Researcher: The target is Endonuclease I from Alphaproteobacteria: MASTSKPRRKAVTWRSGLEEANMRDLDERGVPYRYEEVKVRYHKPATDHTYTPDLILKNGIIVETKGIFDVDDRKKHELIKAQHPGLDIRFVFSRSKSPIRKGSKTTYADWCTKRSIPFADKLIPQSWVDEPNDPSRHKALANAAA

The starting minibinder is: SELTAEEVIEIMKEVVDKFLKGKIDDAAILMQFINLLEKVEDSKYFDVVLQAFKEVAEILRKGSKNLKEKFEELLKKMEELIRKAQ

A model of the two together, with the target as the first chain:
């Protein structure tokens, strides 16, 4: 018999309705088959990407200005931060109270706050400019540079 | 539609399993957790998934020899936390 799902019911594998119908049909017809038994290798080359900061302050703070902070931007910056946690990236929004997507209760401001990412509206705050130089920011930049 | 506790747990387990088996690389597992974060941004599971993402990133950055053990510990911790948030 081609399918052995009974003895492995506790192993969690869900089939589509179309897949199940065809396997049932093959079983009824006495047609043997192999189900999820074979793995076929193929190569899918990894791609490297670069990110060019909008502005870098003398003290090493990276400032990104965003009118729209869409899903692709958010995912990109999550990946950058995960791979380069020493970078100090902050956002300046046209309107930080904008929702991240239609119907979301999360604004750009909320998104940043939940992730401990500093942000501001319209202009770079003088308080960011006045922060002391931190060598760790520059080290992170040097390590991340392409 | 909002993900259930069980769905969140299963997604994390599946992604970690793929990584440990070498089916996806470091960047891919990070992106999969980022995708999950996007899906749970407005959910009561957000804080747990954010913590999971940060811990995955840290494990990968340190390059531990005991990856399987560390990820198994992570999944156990995350399952407990998700069930508490339920």
């Amino acid at each position: 018999m081609a399918s052995t799902s009974k003895p492995r019911r506790k192993a969690v594998t869900w089939r589509s309705g179309l897949e199940e119908a065809n396997m049932r049909d093959l079983d009824e017809r006495g047609v043997p088959y192999r189900y999820e038994e074979v793995k076929v290798r193929y190569h899918k080359p990894a791609t490297d990407h670069t990110y060019t900061p909008d502005l870098i302050l003398k003290n090493g703070i990276i400032v990104e200005t965003k009118g729209i902070f869409d899903v692709d931007d958010r995912k990109k910056h999550e990946l950058i931060k995960a791979q380069h946690p020493g970078l100090d990236i902050r956002f300046v929004f046209s309107r930080s109270k904008s929702p991240i997507r239609k119907g979301s209760k999360t604004t750009y401001a909320d998104w940043c706050t939940k992730r401990s990412i500093p942000f501001a509206d319209k202009l770079i705050p003088q308080s960011w400019v006045d922060e002391p130089n931190d060598p760790s920011r520059h080290k992170a930049l040097a390590n991340a540079a392409a | 539609s909002e993900l259930t506790a069980e769905e969140v747990i299963e997604i994390m387990k599946e992604v970690v399993d793929k990584f440990l088996k070498g089916k996806i690389d470091d960047a891919a597992i990070l992106m999969q957790f980022i995708n999950l974060l996007e899906k749970v941004e407005d959910s009561k599971y957000f804080d747990v998934v954010l913590q999971a993402f940060k811990e995955v990133a840290e494990i990968l950055r340190k390059g531990s020899k005991n990856l399987k053990e560390k990820f198994e510990e992570l999944l156990k911790k995350m399952e407990e936390l998700i069930r508490k948030a339920q």

Modeller: All structures and binding effects here are computed and await experimental confirmation.

Researcher: Should the binder mutant A28S/K84E be considered a gain-of-binding variant?

Modeller: No, predicted binding is about level. Neither position has a steady partner beforehand. S28 now grazes target P45, E84 stays free, and binder M31 loses its packing on target K75.

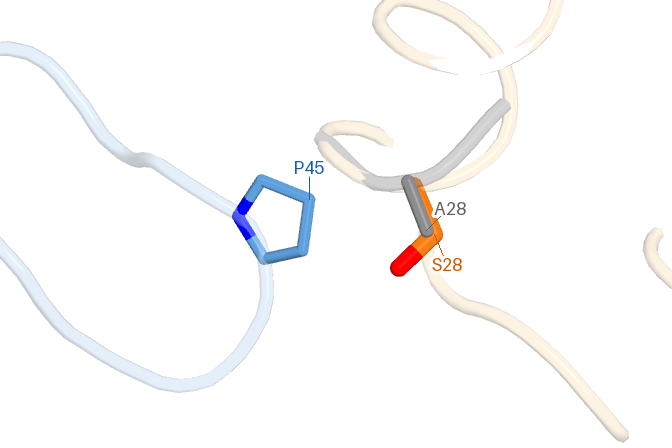
Binder A28S near target P45, with the old side chain gray, the new one orange and target residues blue. The close-ups each come from a single predicted structure, whose polar contacts are dashed; some don't hold up in repeat predictions, and the text doesn't count them.

Researcher: What happens to binding with D42E/R61Y?

Modeller: It is predicted to stay level. The longer E42 loses the salt bridge to target R101 but keeps hydrogen bonds to S104 and T106 and adds others to that loop's backbone, perhaps compensating. Binder position 61 trades target P85 for Q83, while binder E41 loses its packing on target I100 and T106.

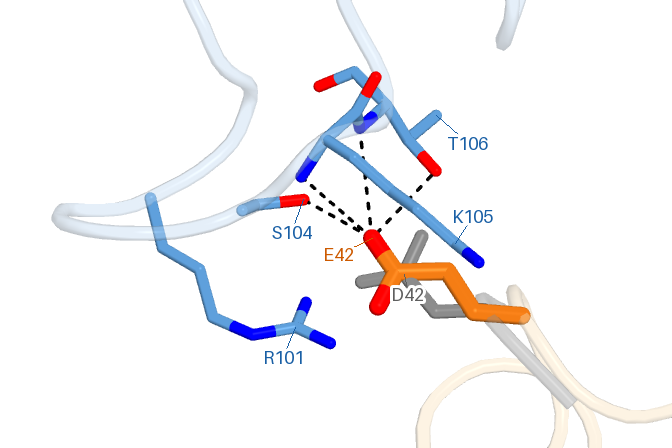
Binder D42E with target R101, S104, K105 and T106.

Researcher: What does D42L/A57G do to the strength of the complex?

Modeller: It greatly weakens the modelled complex, leaving no reliable pose. Leucine cannot reproduce aspartate's salt bridge and hydrogen bonds with the target loop, and glycine removes the methyl resting on target A82. Either could contribute.

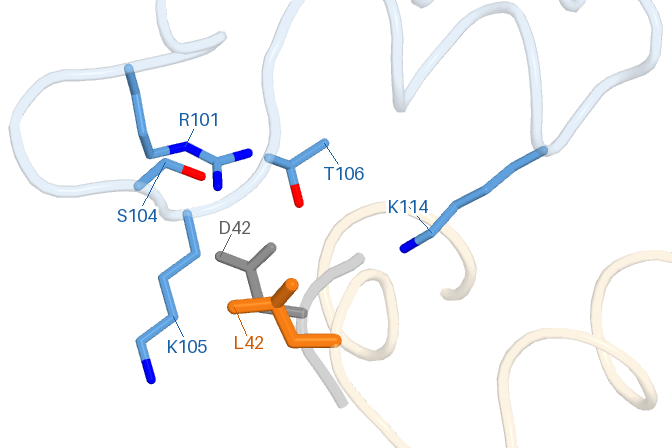
Binder D42L with target R101, S104, K105, T106 and K114.

Researcher: Does I34H/R61M gain binding?

Modeller: No, predicted binding falls sharply, and the binder's placement becomes uncertain. Binder I34 lies against target K75, E78 and L79, where polar histidine may pack poorly. The binder arginine touching target P85 changes too, so the blame is unresolved.

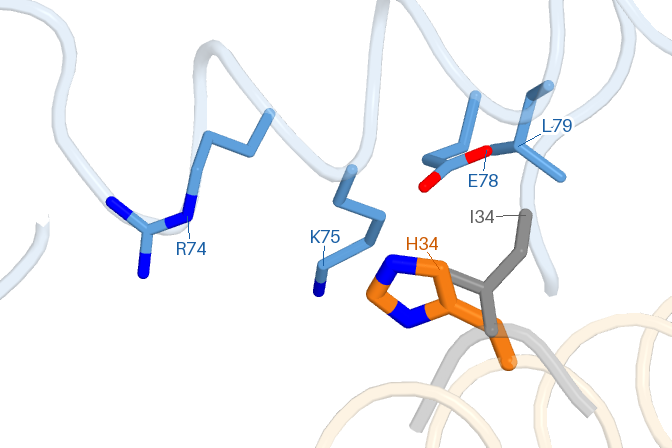
Binder I34H with target R74, K75, E78 and L79.

Researcher: How does binding respond to S1Q/A57G/L67A?

Modeller: It is expected to hold steady. Binder positions 1 and 67 remain off the interface. G57 loses contact with target A82, whose backbone gains a hydrogen bond from binder R61. This tolerance points to D42L as the likelier problem in D42L/A57G.

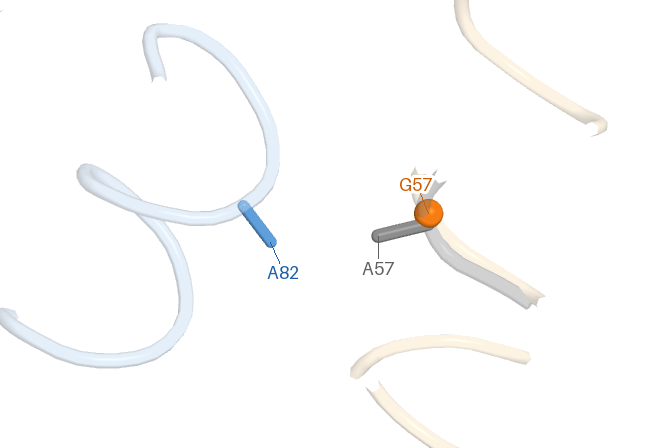
Binder A57G with target A82.

Researcher: How does E38D/E41Y affect the complex's strength?

Modeller: The prediction is far weaker, with no dependable arrangement. Binder E38 forms salt bridges with target R74 and R101, and binder E41 with target K114 and R115. The shorter aspartate may not reach, and tyrosine lacks the charge.

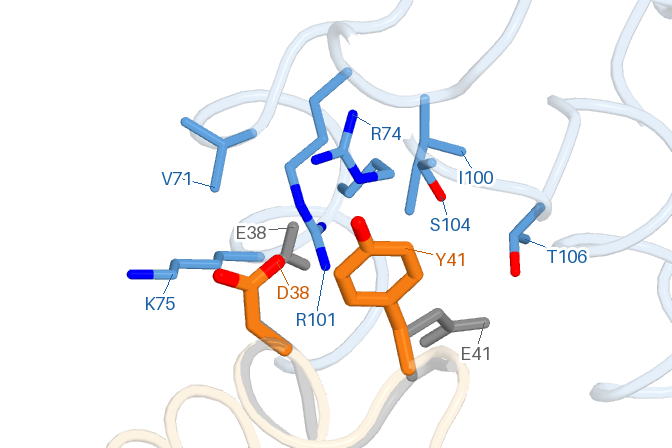
Binder E38D/E41Y laid onto the earlier pose, with target residues including R74, I100, R101 and T106.

Researcher: Is L37M/E41D/D42P a gain-of-binding variant?

Modeller: No, it loses heavily in prediction and has no convincing pose. Binder L37 only brushes target E78, so the loop mutations are likelier causes. D41 shortens a salt-bridging side chain, while P42 removes a carboxylate and constrains the backbone.

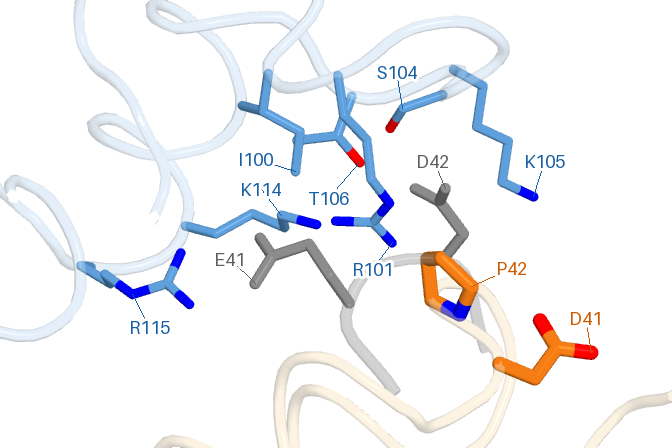
Binder E41D/D42P laid onto the earlier pose, with target residues including R101, T106, K114 and R115.

Researcher: What happens when the binder carries E38G/F46I/R61M?

Modeller: Predicted binding deteriorates severely, and the docking is unresolved. Glycine removes the acid pairing with target R74 and R101 and may loosen the binder's second helix. Isoleucine replaces the ring lying on target K114 and R115. Neither effect can be separated from R61M.

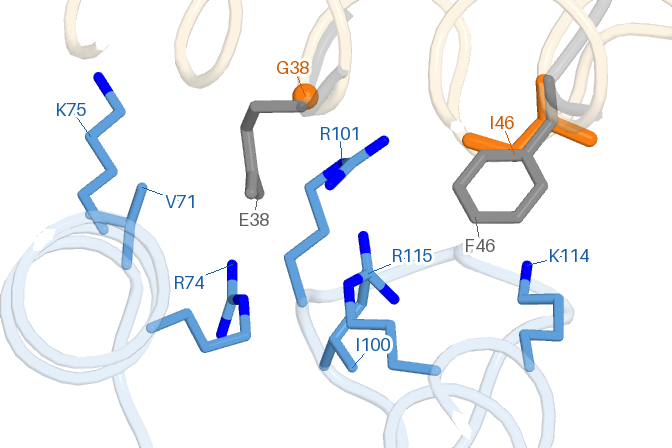
Binder E38G/F46I laid onto the earlier pose, with target residues including R74, R101, K114 and R115.

Researcher: What does D25N/F53E/A57T do to the complex?

Modeller: Nothing notable to its predicted strength. Binder F53 packs against target E78 and A82, whereas E53 only skims A82. Binder T57 keeps its contact with target A82, position 25 stays marginal, and binder M31 loses target K75. The ring seems dispensable in this combination.

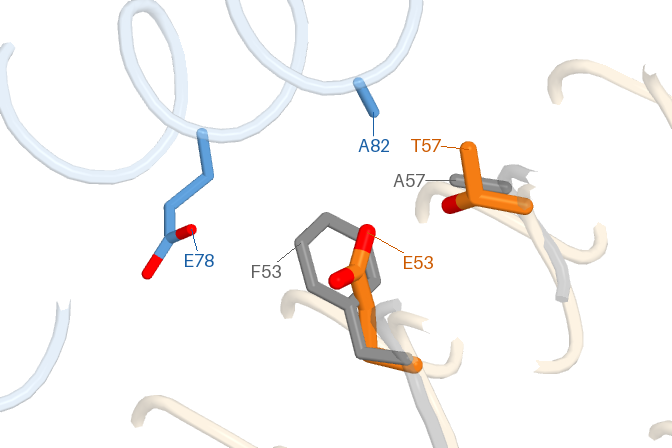
Binder F53E/A57T with target E78 and A82.

Researcher: Does I29L/F53L/E80K count as a gain?

Modeller: No, it is computed to be neutral. The smaller L53 retains only a glancing contact with target E78, and binder positions 29 and 80 have no lasting partners before or after.

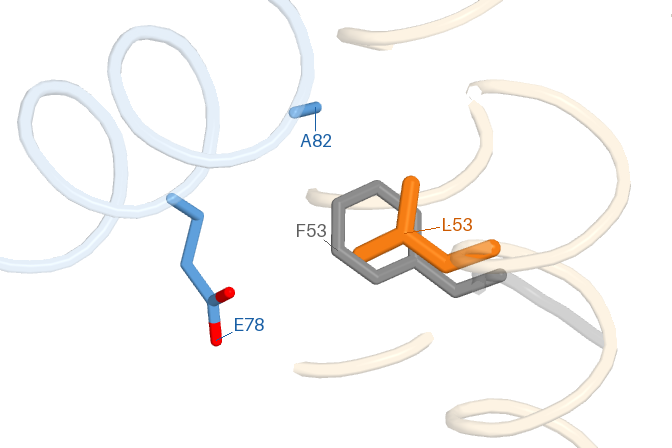
Binder F53L with target E78 and A82.

Researcher: What becomes of binding with D42E/F46D?

Modeller: It drops steeply in prediction, with no trustworthy pose. D42E is tolerated alongside R61Y, which casts suspicion on F46D. Although target K114 and R115 are positive, their long side chains may need a broad ring to lie against here.

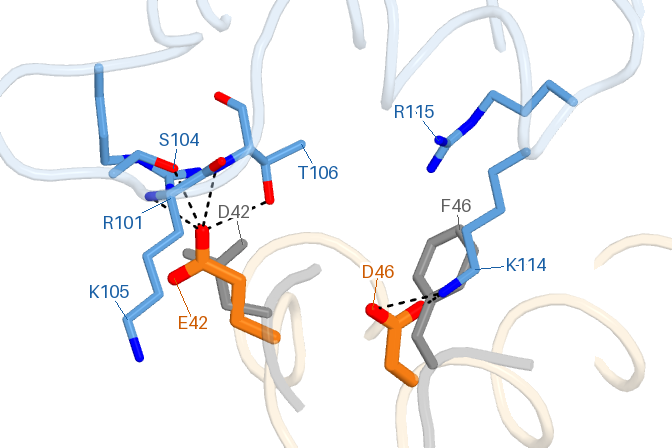
Binder D42E/F46D with target R101, S104, K105, T106, K114 and R115.

Researcher: What does D17E/A28S/D47N do to the complex's strength?

Modeller: It strengthens the modelled complex, and this mutant replaces the starting design as the current lead. Binder S28 grazes target P45, while positions 17 and 47 remain without steady partners. These contacts don't explain the gain, and A28S is neutral when paired with K84E.

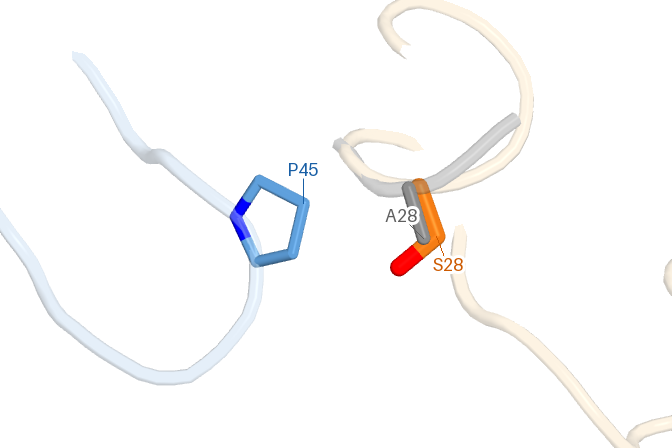
Binder A28S with target P45.

Researcher: Does adding F53L/N66K to that lead gain binding?

Modeller: No, predicted binding is far poorer, with no settled placement. In the current lead, F53 rests on target A82 and N66 has no stable contact. Reduced packing or an altered binder loop could be responsible.

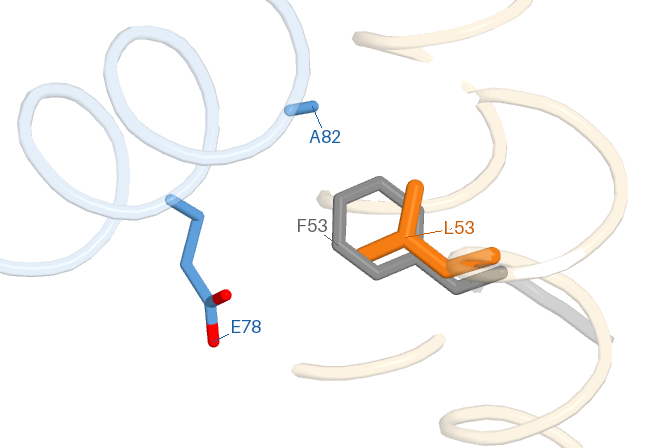
Binder F53L with target E78 and A82.

Researcher: What happens to binding with A27E/M31A/R61V?

Modeller: It is predicted to deteriorate greatly, leaving the pose uncertain. The lead's A27 sits against target H43 and K44, its M31 against target P45 and K75, and its R61 against target P85. Glutamate may crowd the first site, while the shorter replacements may leave gaps.

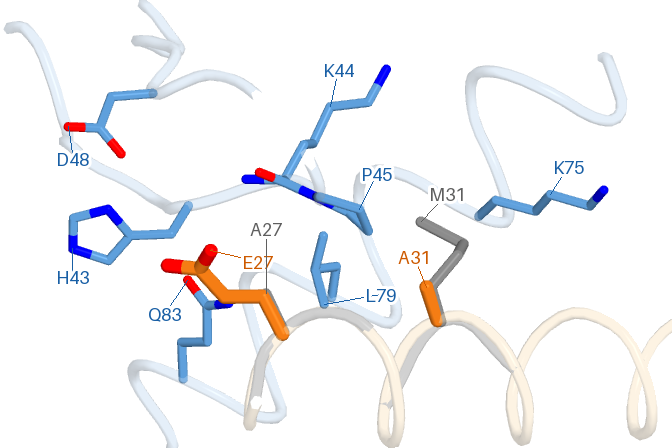
Binder A27E/M31A laid onto the earlier pose, with target residues including H43, K44, P45 and K75.

Researcher: How does F53L/E80K affect the complex?

Modeller: It weakens predicted binding. Binder position 53 exchanges packing on target A82 for a faint touch on E78, and binder K80 stays free. Both mutations are tolerated with I29L in the starting design, so the surrounding sequence seems to matter.

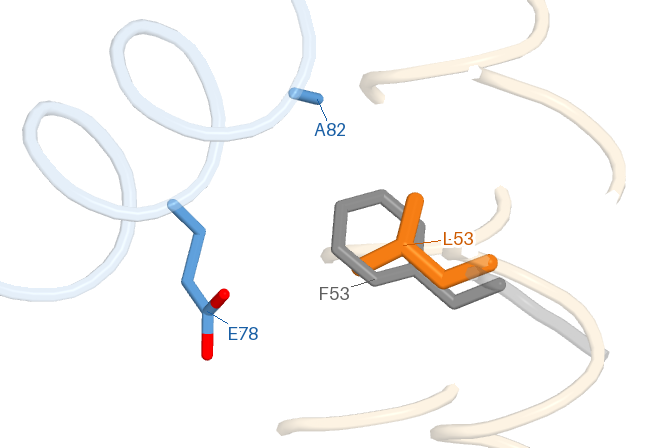
Binder F53L with target E78 and A82.

Researcher: Should K39A/F53L be considered a gain?

Modeller: No, the computed loss is large, and no clear pose emerges. The ring on target A82 is again removed. Binder K39 has no steady target partner, though replacing it might add an indirect cost.

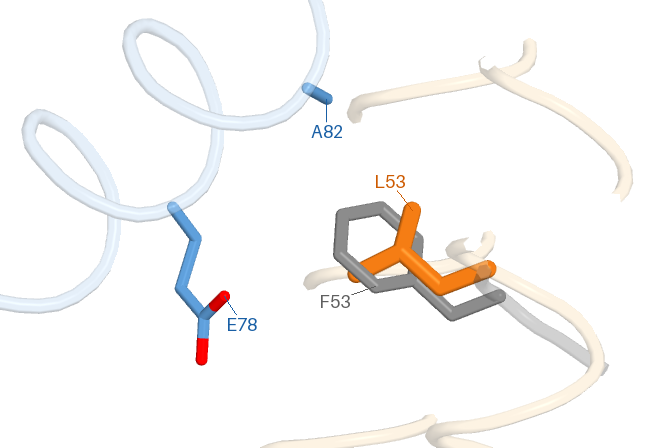
Binder F53L with target E78 and A82.

Researcher: How does binding fare with S28Q/I34Y/F53I?

Modeller: It is expected to fall sharply, with no reliable docking. Tyrosine may be too bulky for isoleucine's place against target K75, E78 and L79. However, the binder also loses its ring at 53 and enlarges the residue beside target P45.

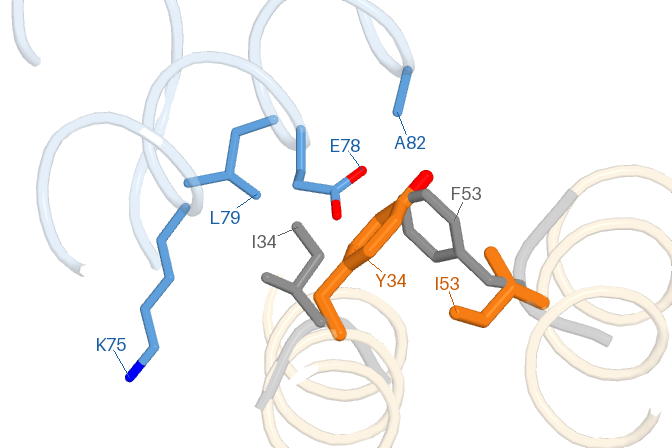
Binder I34Y/F53I with target K75, E78, L79 and A82.

Researcher: What does K23E/E73K do to the strength of the complex?

Modeller: It greatly strengthens the predicted complex, and this mutant becomes the current lead. Neither binder position touches the target steadily before or after, so contacts don't explain it. Net charge is unchanged, but redistributing it might help the fold or long-range attraction.

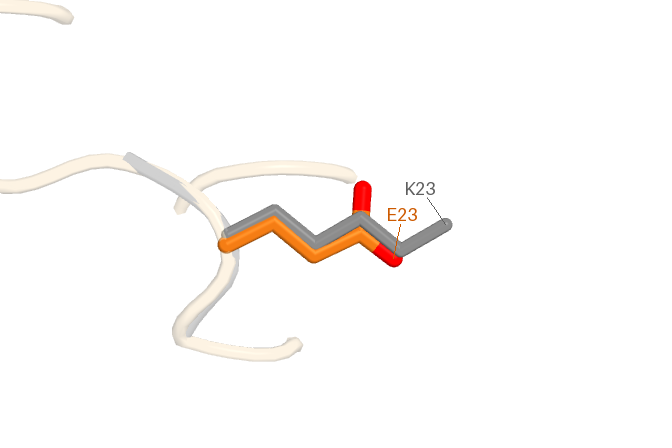
Binder K23E, with no target residue close enough to draw.

Researcher: Which design is best overall?

Modeller: The one carrying D17E/K23E/A28S/D47N/E73K, with a confidently modelled interface and far better predicted binding than the start: SELTAEEVIEIMKEVVEKFLKGEIDDASILMQFINLLEKVEDSKYFNVVLQAFKEVAEILRKGSKNLKEKFEKLLKKMEELIRKAQ

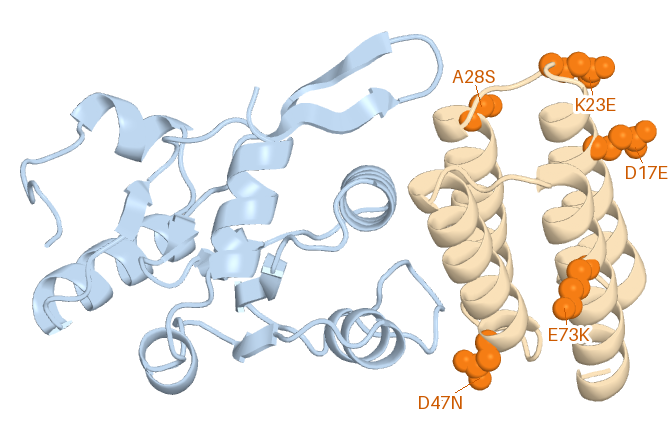
The final complex, with the target pale blue, the binder pale orange and side chains differing from the start as orange spheres.

Researcher: What does this target want from a binder?

Modeller: The predictions favor acids facing its basic patch: glutamate at binder 38 for target R74 and R101, glutamate at 41 for target K114 and R115, and aspartate or glutamate at 42 for target S104 and T106.

They also favor keeping the nonpolar packing. Binder L30, M31 and I34 cover the target helix from K75 to A82, where binder N35 adds a hydrogen bond to target K75. The binder's small A27 fits against target H43 and K44, and its aromatic F46 against target K114 and R115. Phenylalanine is the safer choice at binder 53, while 57 tolerates glycine or threonine and 61 tolerates tyrosine in the combinations tried.

The predictions disfavor combinations that remove those acids, shorten E38 or E41, put histidine or tyrosine at 34, or replace F46, although no mutation is tested alone. The predicted gains come with the binder's core contacts retained and with changes at or beyond the rim of the interface.